User: The target is Cupin, with this sequence: MKVNVDDISGTLVKDNETYVVFDNTTLNKLILSKTILYPEKSTTGHKHPGQEEIYHFVHGHGTIEVDALTQEVSPGSIVLINDGAFHRVHNVSSYENLVFVCIFDGKRDH
The starting nanobody, numbered sequentially, is: DVQLQASGGGSVQAGGSLRLSCVASQNILKFQLTGWYRQVPGSQRERVALIQGDKIEYAGSVEGRFTISRDNAKNSIYLQMNNLKPEDSAVYYCRALNNDEYWGQGTQVTVSS

In silico complex, binder last:
Amino acid sequence: MKVNVDDISGTLVKDNETYVVFDNTTLNKLILSKTILYPEKSTTGHKHPGQEEIYHFVHGHGTIEVDALTQEVSPGSIVLINDGAFHRVHNVSSYENLVFVCIFDGKRDH
Amino acid sequence: DVQLQASGGGSVQAGGSLRLSCVASQNILKFQLTGWYRQVPGSQRERVALIQGDKIEYAGSVEGRFTISRDNAKNSIYLQMNNLKPEDSAVYYCRALNNDEYWGQGTQVTVSS
Repeated sequence: MKVNVDDISGTLVKDNETYVVFDNTTLNKLILSKTILYPEKSTTGHKHPGQEEIYHFVHGHGTIEVDALTQEVSPGSIVLINDGAFHRVHNVSSYENLVFVCIFDGKRDH
Repeated sequence: DVQLQASGGGSVQAGGSLRLSCVASQNILKFQLTGWYRQVPGSQRERVALIQGDKIEYAGSVEGRFTISRDNAKNSIYLQMNNLKPEDSAVYYCRALNNDEYWGQGTQVTVSS
């Protein structure tokens, strides 16, 4: 199955004043997710024990916190999130969306 | 730049019907999500009906009464609203989304008892 960053298919899982999130759950072990983060908004910080994540930024620019480290992100940035690391994304633009795709192991026992 | 133009609103008695239209200035197949939202003054916009790829979703309050459809040749989406109730009164907005978000300017629906 082939998808594009413009439409990863899947299911709309968040749609609020902060962001839009789609999850493609076609695979058994990995979830492909797309987030459209609105101007001046931030994601909720998370830790996902037992899970690794890959973030791939495709549109806009902002910052990502990974534990104590904050780094700038732009189209083409790829960020590797180790098991259990805190992470949070900030859209620092006042006018454009920050768009990124995530891949994470979707194994959720509960 | 994408332009969305919503139309078809109006005043109707409870139990009546209206059909909303939204015309996009670009090919609507380029959007990951298209649909209709509504807003009553002082409240947040609420989701009414969405098309996401080949999937269609409705808010529970309108399911069975409203039907969303798409005409790709006309770059349009529609909302057929049947058995209208006073609580359906709102400004209805069409939305189109890919990496950027686009909204129509809204069309007023008023349902009288």

Expert: Every structure and binding verdict here comes from computation rather than experiment.

User: What happens with the nanobody swaps Q32->V and R95->S?

Expert: Q32 in CDR1 rests against target D7 and F22 and hydrogen-bonds to K34, while R95 in CDR3 forms a salt bridge with target D15 and a hydrogen bond with Y38. The candidate is much less likely to bind, by the model, and cannot be placed reliably. Both replacements are probably too short for those polar links.

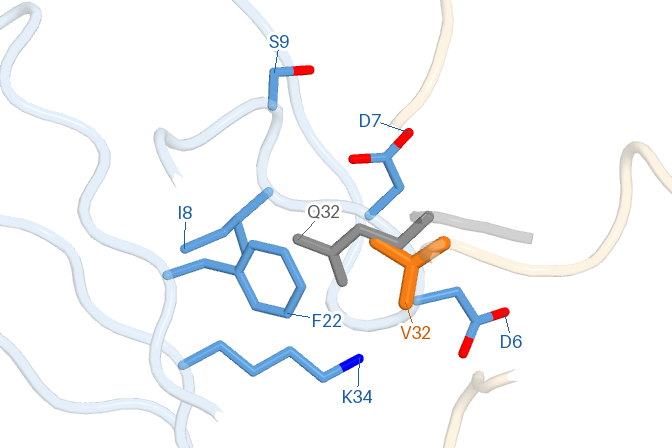
Q32->V near target D7, F22 and K34, with the old side chain gray, the new one orange and the target blue. Throughout, dashed lines are the polar contacts of just the one model drawn; some don't hold up in repeat predictions, and the text doesn't count them.

User: What about L97->S and N99->H in CDR3?

Expert: L97 covers target V20, F22 and I36; N99 hydrogen-bonds to target D6, K34 and N97 and touches H59 and V99. Predicted binding is sharply reduced. No trustworthy complex emerges, perhaps because serine leaves a hydrophobic patch uncovered, though histidine may share the blame.

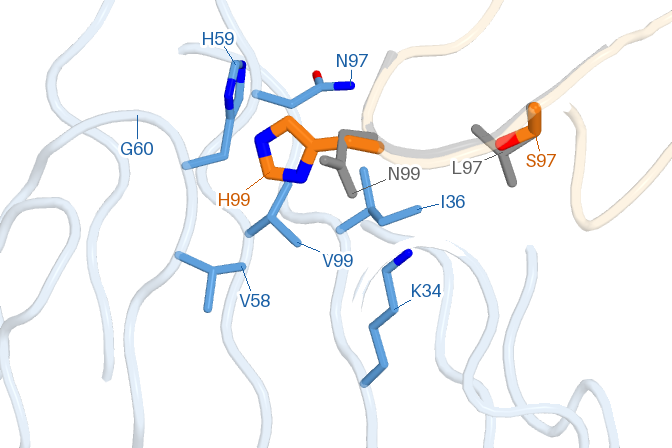
L97->S and N99->H, overlaid on the earlier design's pose, near target I36, H59 and V99.

User: And L97->I with D100->E?

Expert: L97 sits on that hydrophobic patch, and neighboring D100 grazes target H59 and N97. Predicted binding is essentially unchanged, so the starting sequence remains the working design. E100 gains a hydrogen bond to target H59, but I97 only skims V20 and I36, and binder Q52 loses its contacts. Gain and loss may cancel.

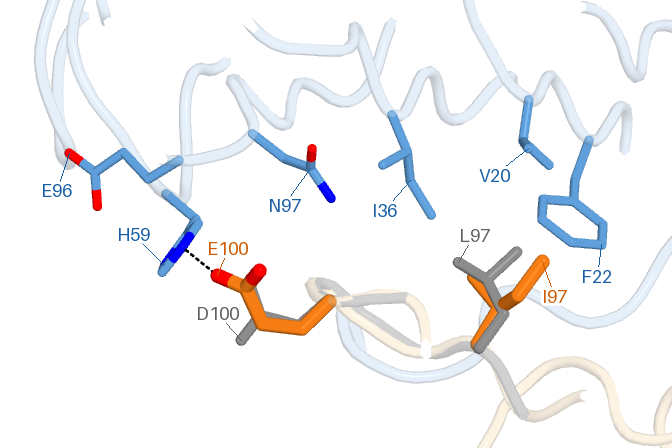
L97->I and D100->E near target V20, I36 and H59.

User: How do Q32->L, Q52->S and D100->Y fare?

Expert: Q32 bonds to target K34, Q52 in CDR2 bonds to the target's G10 backbone, and both touch F22; D100 is peripheral. This is a poorer predicted binder. Its placement is uncertain, so lost glutamine hydrogen bonds are only a possible cause.

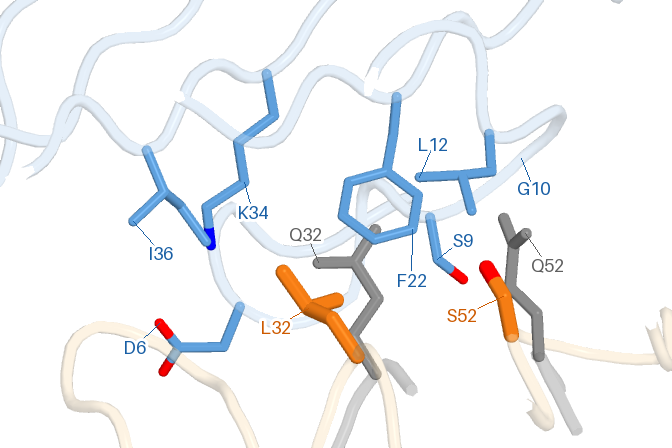
Q32->L and Q52->S near target G10, F22 and K34.

User: What do L50->Y, N98->R and E101->D do?

Expert: L50 in CDR2 brushes target L12. In CDR3, N98 brushes target D6, K34 and I36, and E101 leans on and hydrogen-bonds to Y38. The candidate comes out far ahead in the prediction and becomes the working design. Y50 settles against target L12, R98 reaches D6, and D101 keeps the Y38 bond. Binder R47 also meets L12, and Q52 adds a bond to the target's S9 backbone. Larger side chains probably close gaps, though no swap earns individual credit.

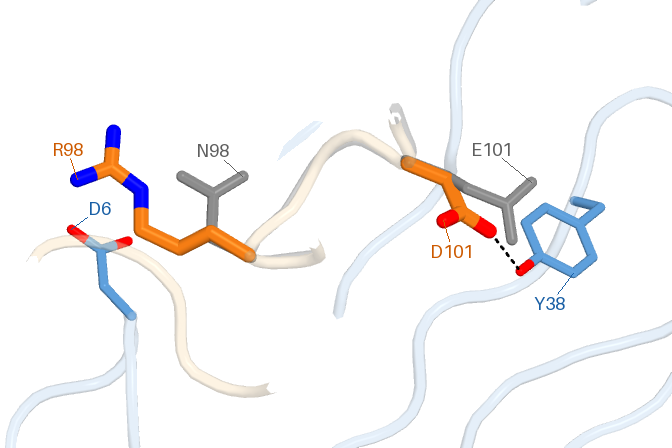
N98->R and E101->D beside target D6 and Y38.

User: What about K30->R, Q52->N and N99->F?

Expert: K30 in CDR1 has no lasting contact. Q52 touches target F22 and bonds to the S9 and G10 backbone; N99 bonds to target D6 and N97 and touches V99. Predicted binding is improved, and all three swaps join the working design. F99 nestles among target V5, V58, H59 and V99, keeping the backbone bond to N97; this largely hydrophobic pocket plausibly suits a ring. N52 retains target G10 and F22, R30 stays unengaged, and binder Q32 gains bonds to D7 and the I8 and S9 backbone.

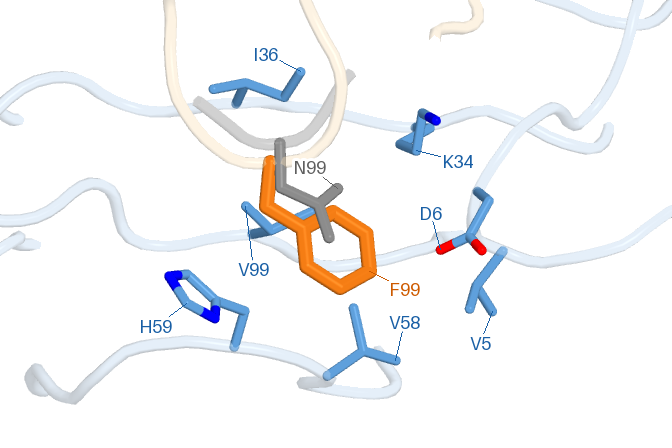
N99->F among target V5, V58, H59 and V99.

User: And L33->H, L97->V and F99->Y?

Expert: L33 in CDR1 lies against target L12 and F22, L97 covers V20, F22 and I36, and F99 occupies its pocket. This candidate is far inferior by the score, with no dependable binding geometry. Polar histidine and shorter valine may weaken the hydrophobic cover around target F22.

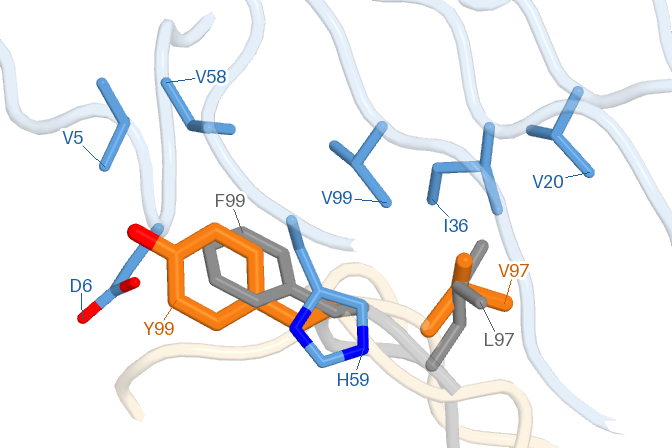
F99->Y and L97->V near target V5, V20, I36 and V58.

User: What about Y50->L, R98->N and F99->N?

Expert: Y50 contacts target L12, R98 now forms a salt bridge with D6, and F99 reaches V5 and V58. Restoring the original residues leaves the candidate far behind in the prediction. L50 and N98 make only glancing contact, and N99 misses target V5 and V58. Binder Q32 loses bonds, and R47 its salt bridge to target D15. The larger residues seem to matter as a group.

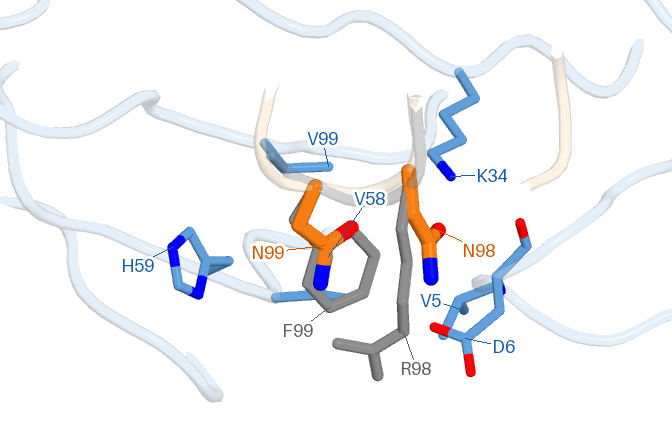
F99->N and R98->N near target V5, D6 and V58.

User: How about N52->D and G53->T in CDR2?

Expert: N52 bonds to the target's G10 backbone and touches F22, while G53 grazes D7. The candidate is less likely to bind, by the model. T53 and binder K55 gain hydrogen bonds to target D7 and T11, respectively, but Q32 loses its D7 bond, and D52 puts negative charge near D7. Repulsion may outweigh the additions.

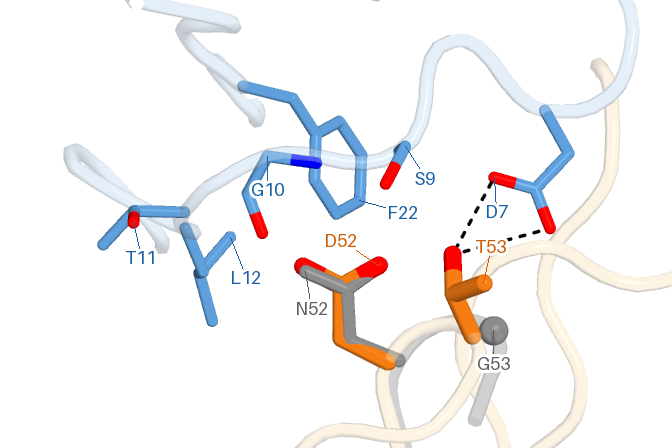
N52->D and G53->T near target D7, S9 and F22.

User: What do I28->L and L29->T do?

Expert: Neither CDR1 residue makes lasting contact with the target. The result is a better predicted binder and the new working design. The replacements also stay clear of the target, but binder R30 gains a salt bridge to target D6. A subtle change in loop shape may position it.

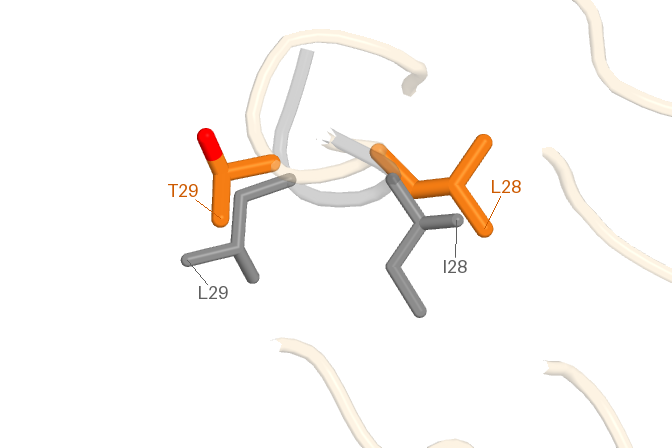
I28->L and L29->T, with no target residue close enough to draw.

User: And Y50->L, R98->N and F99->Y?

Expert: Y50 meets target L12, R98 pairs with D6, and F99 fills the pocket. Predicted binding is greatly reduced. Y99 keeps the pocket contacts and hydrogen-bonds to target D6, but L50 and N98 hardly engage. Binder R30 also loses its salt bridge, and L33 leaves target L12. A hydroxyl bond apparently cannot offset those losses.

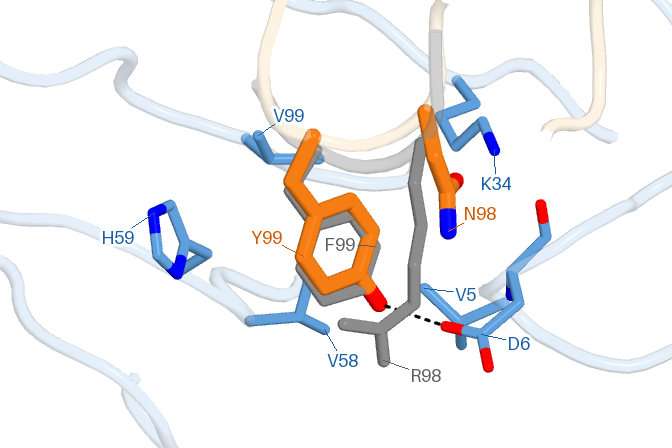
F99->Y and R98->N near target D6, V58 and V99.

User: What about R30->N, Q32->F and D101->V?

Expert: R30 pairs with target D6, Q32 bonds to D7, K34 and the I8 and S9 backbone, and D101 bonds to Y38. The candidate is a much poorer predicted binder. The model finds no convincing placement, plausibly because asparagine lacks charge and the other new side chains cannot hydrogen-bond.

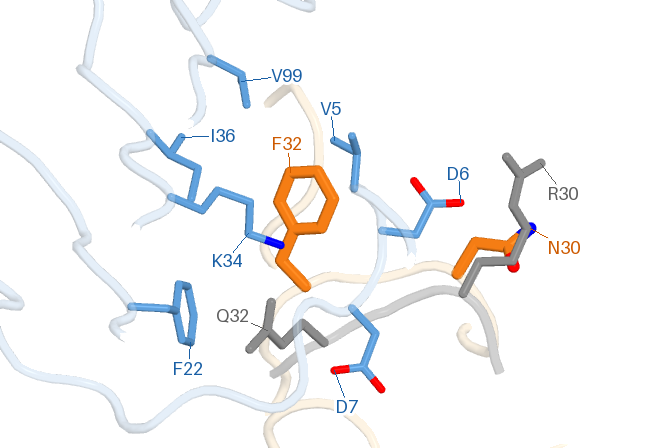
Q32->F and R30->N near target D6, D7 and K34.

User: How do L33->N and F99->Y fare?

Expert: L33 spans target L12 and F22, and F99 contacts V5, V58, H59 and V99. This one falls far behind in the prediction. N33 keeps only target F22, Y99 gains a D6 bond but loses V5, and binder K55 loses its bond to the target's G10 backbone. Added polarity probably suits these hydrophobic spots badly.

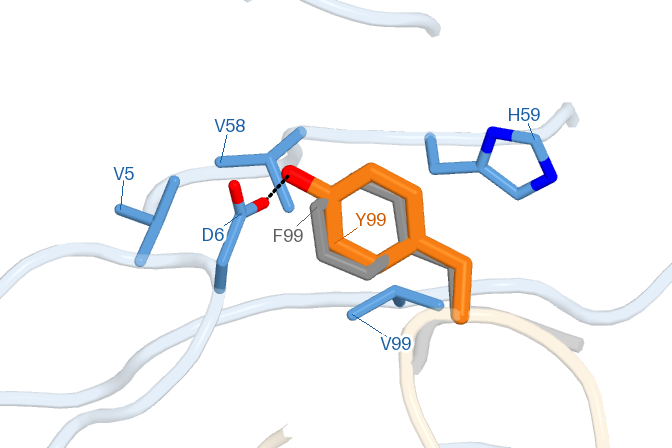
F99->Y near target V5, D6 and V58.

User: And R30->E with L33->F?

Expert: R30 makes its salt bridge with target D6, and L33 rests on L12 and F22. The model makes this candidate much less likely to bind. F33 preserves both contacts, whereas E30 brings like charge close to target D6, and binder R98 loses its packing there. Repulsion is the likelier cause, though the ring's bulk may contribute.

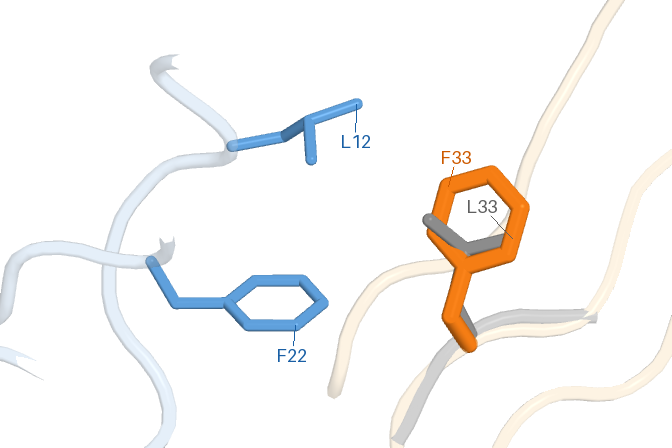
L33->F against target L12 and F22.

User: What about R98->N, D100->F and D101->N?

Expert: R98 pairs with target D6, D100 skims H59 and N97, and D101 bonds to Y38. By the score, the candidate is greatly inferior. N98 finds hydrogen bonds to target D6, K34 and N97, and F100 touches H59 and E96. However, the salt bridge disappears, N101 scarcely meets target Y38, and binder F99 loses V5 and V58. The new contacts seem to come at the cost of more useful ones.

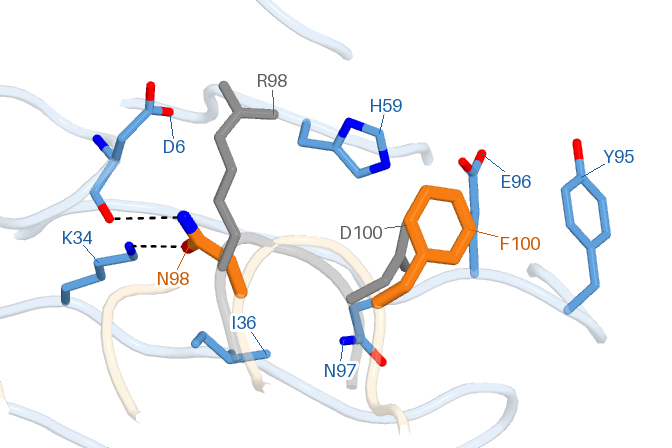
R98->N and D100->F near target D6, K34, H59 and E96.

User: What do R30->S and F99->M do?

Expert: R30 pairs with target D6, and F99 sits in the pocket. Predicted binding is reduced. M99 retains the pocket contacts, but S30 only brushes target D6 and D7, and binder R98 also loses its salt bridge. Lost charge pairing may explain more than the methionine does.

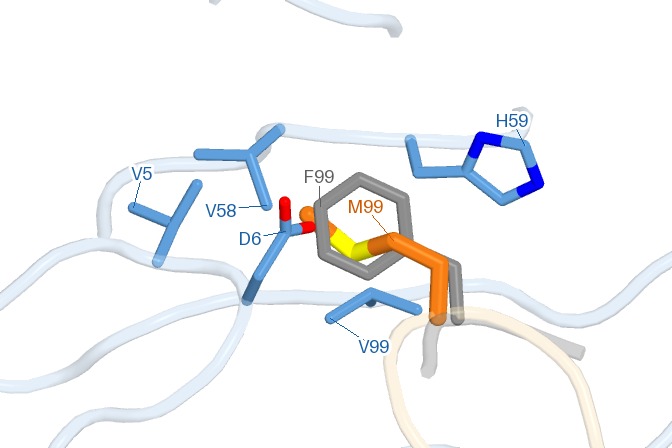
F99->M among target V5, V58, H59 and V99.

User: And Y50->L, F99->N and D100->F?

Expert: Y50 lies against target L12, F99 fills the pocket, and D100 grazes H59 and N97. This is a far poorer predicted binder. N99 bonds to target K34 but misses V5 and V58, L50 and F100 hardly make contact, and binder K55 loses its G10 bond. A ring at position 100 apparently cannot replace those removed.

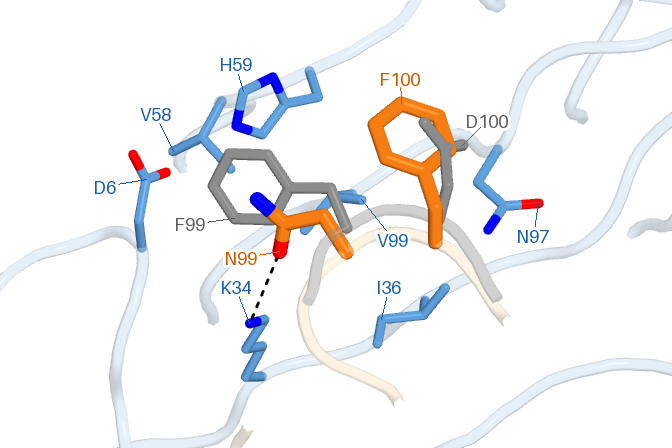
F99->N and D100->F near target K34, H59 and N97.

User: How about Q32->S and N52->I?

Expert: Q32 hydrogen-bonds to target D7, I8, S9 and K34, and N52 to the G10 backbone. The candidate comes out far behind in the prediction. S32 still touches target D7 and F22, and I52 meets S9, L12 and F22, but their hydrogen bonds vanish, as does that from binder K55. Packing alone seems insufficient along this target loop.

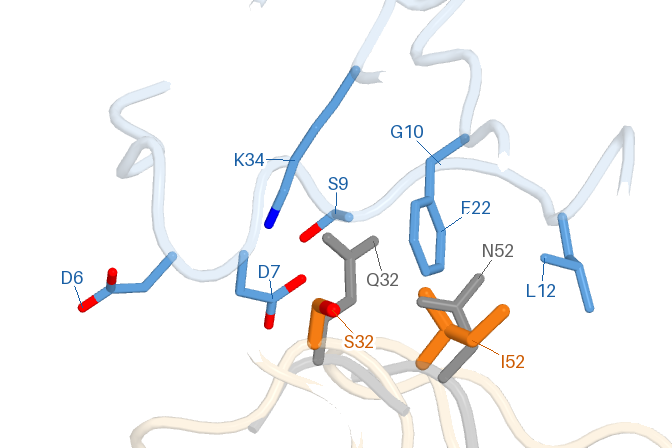
Q32->S and N52->I near target D7, S9, G10 and F22.

User: What about Y50->D, F99->Y and D100->G?

Expert: Y50 contacts target L12, F99 occupies the pocket, and D100 skims H59 and N97. The result is inferior by the score. Y99 keeps the pocket contacts, but D50 and G100 only graze the target. Binder L33, R47 and R98 lose interactions with target F22, D15 and D6, respectively. A short, charged side chain probably makes a poor partner for L12.

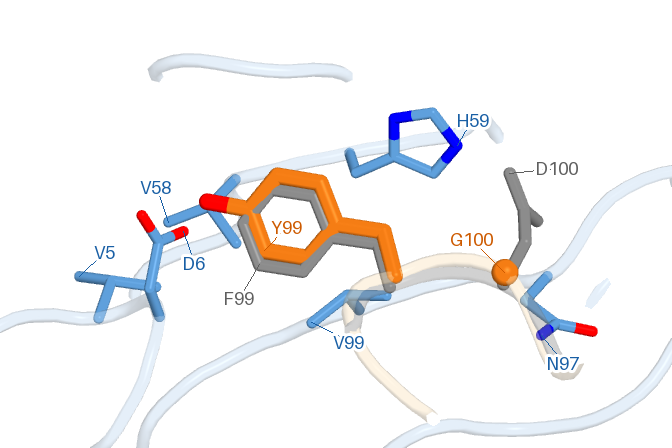
F99->Y and D100->G near target V58, H59 and N97.

User: Which design is best overall, and what does this target want?

Expert: The best is the working design carrying I28->L, L29->T, K30->R, L50->Y, Q52->N, N98->R, N99->F and E101->D. It is a far better predicted binder than the start, with a confidently modelled interface: DVQLQASGGGSVQAGGSLRLSCVASQNLTRFQLTGWYRQVPGSQRERVAYINGDKIEYAGSVEGRFTISRDNAKNSIYLQMNNLKPEDSAVYYCRALRFDDYWGQGTQVTVSS

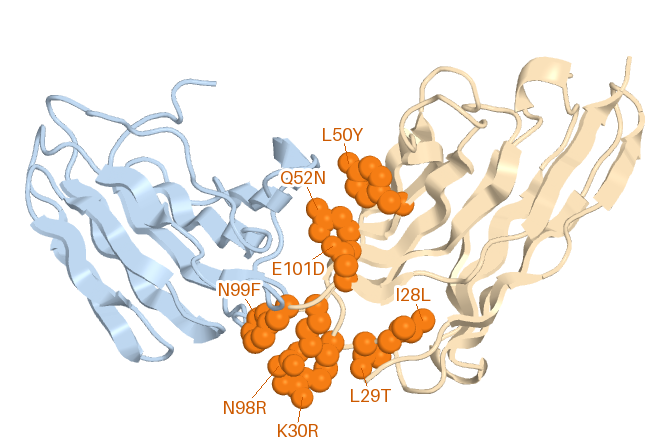
The final complex, with the target pale blue, the binder pale orange and the changed side chains as orange spheres.

The predictions favor hydrophobic cover from binder L33, Y50 and L97 over target L12, V20, F22 and I36, and from F99 in the pocket of target V5, V58, H59 and V99. They favor positive charge opposite the target's aspartates: binder R30 and R98 at D6, and R47 and R95 at D15, where binder Y37 adds a hydrogen bond. They also favor polar side chains, with binder Q32, N52 and K55 bonding along the target's D7 to G10 loop, and D101 to target Y38.

Because the swaps come in groups, individual preferences remain inferences. The predictions argue against acidic residues at binder positions 30 and 52, small or polar replacements at 33, 50, 97 and 99, and giving up the hydrogen bonds of Q32.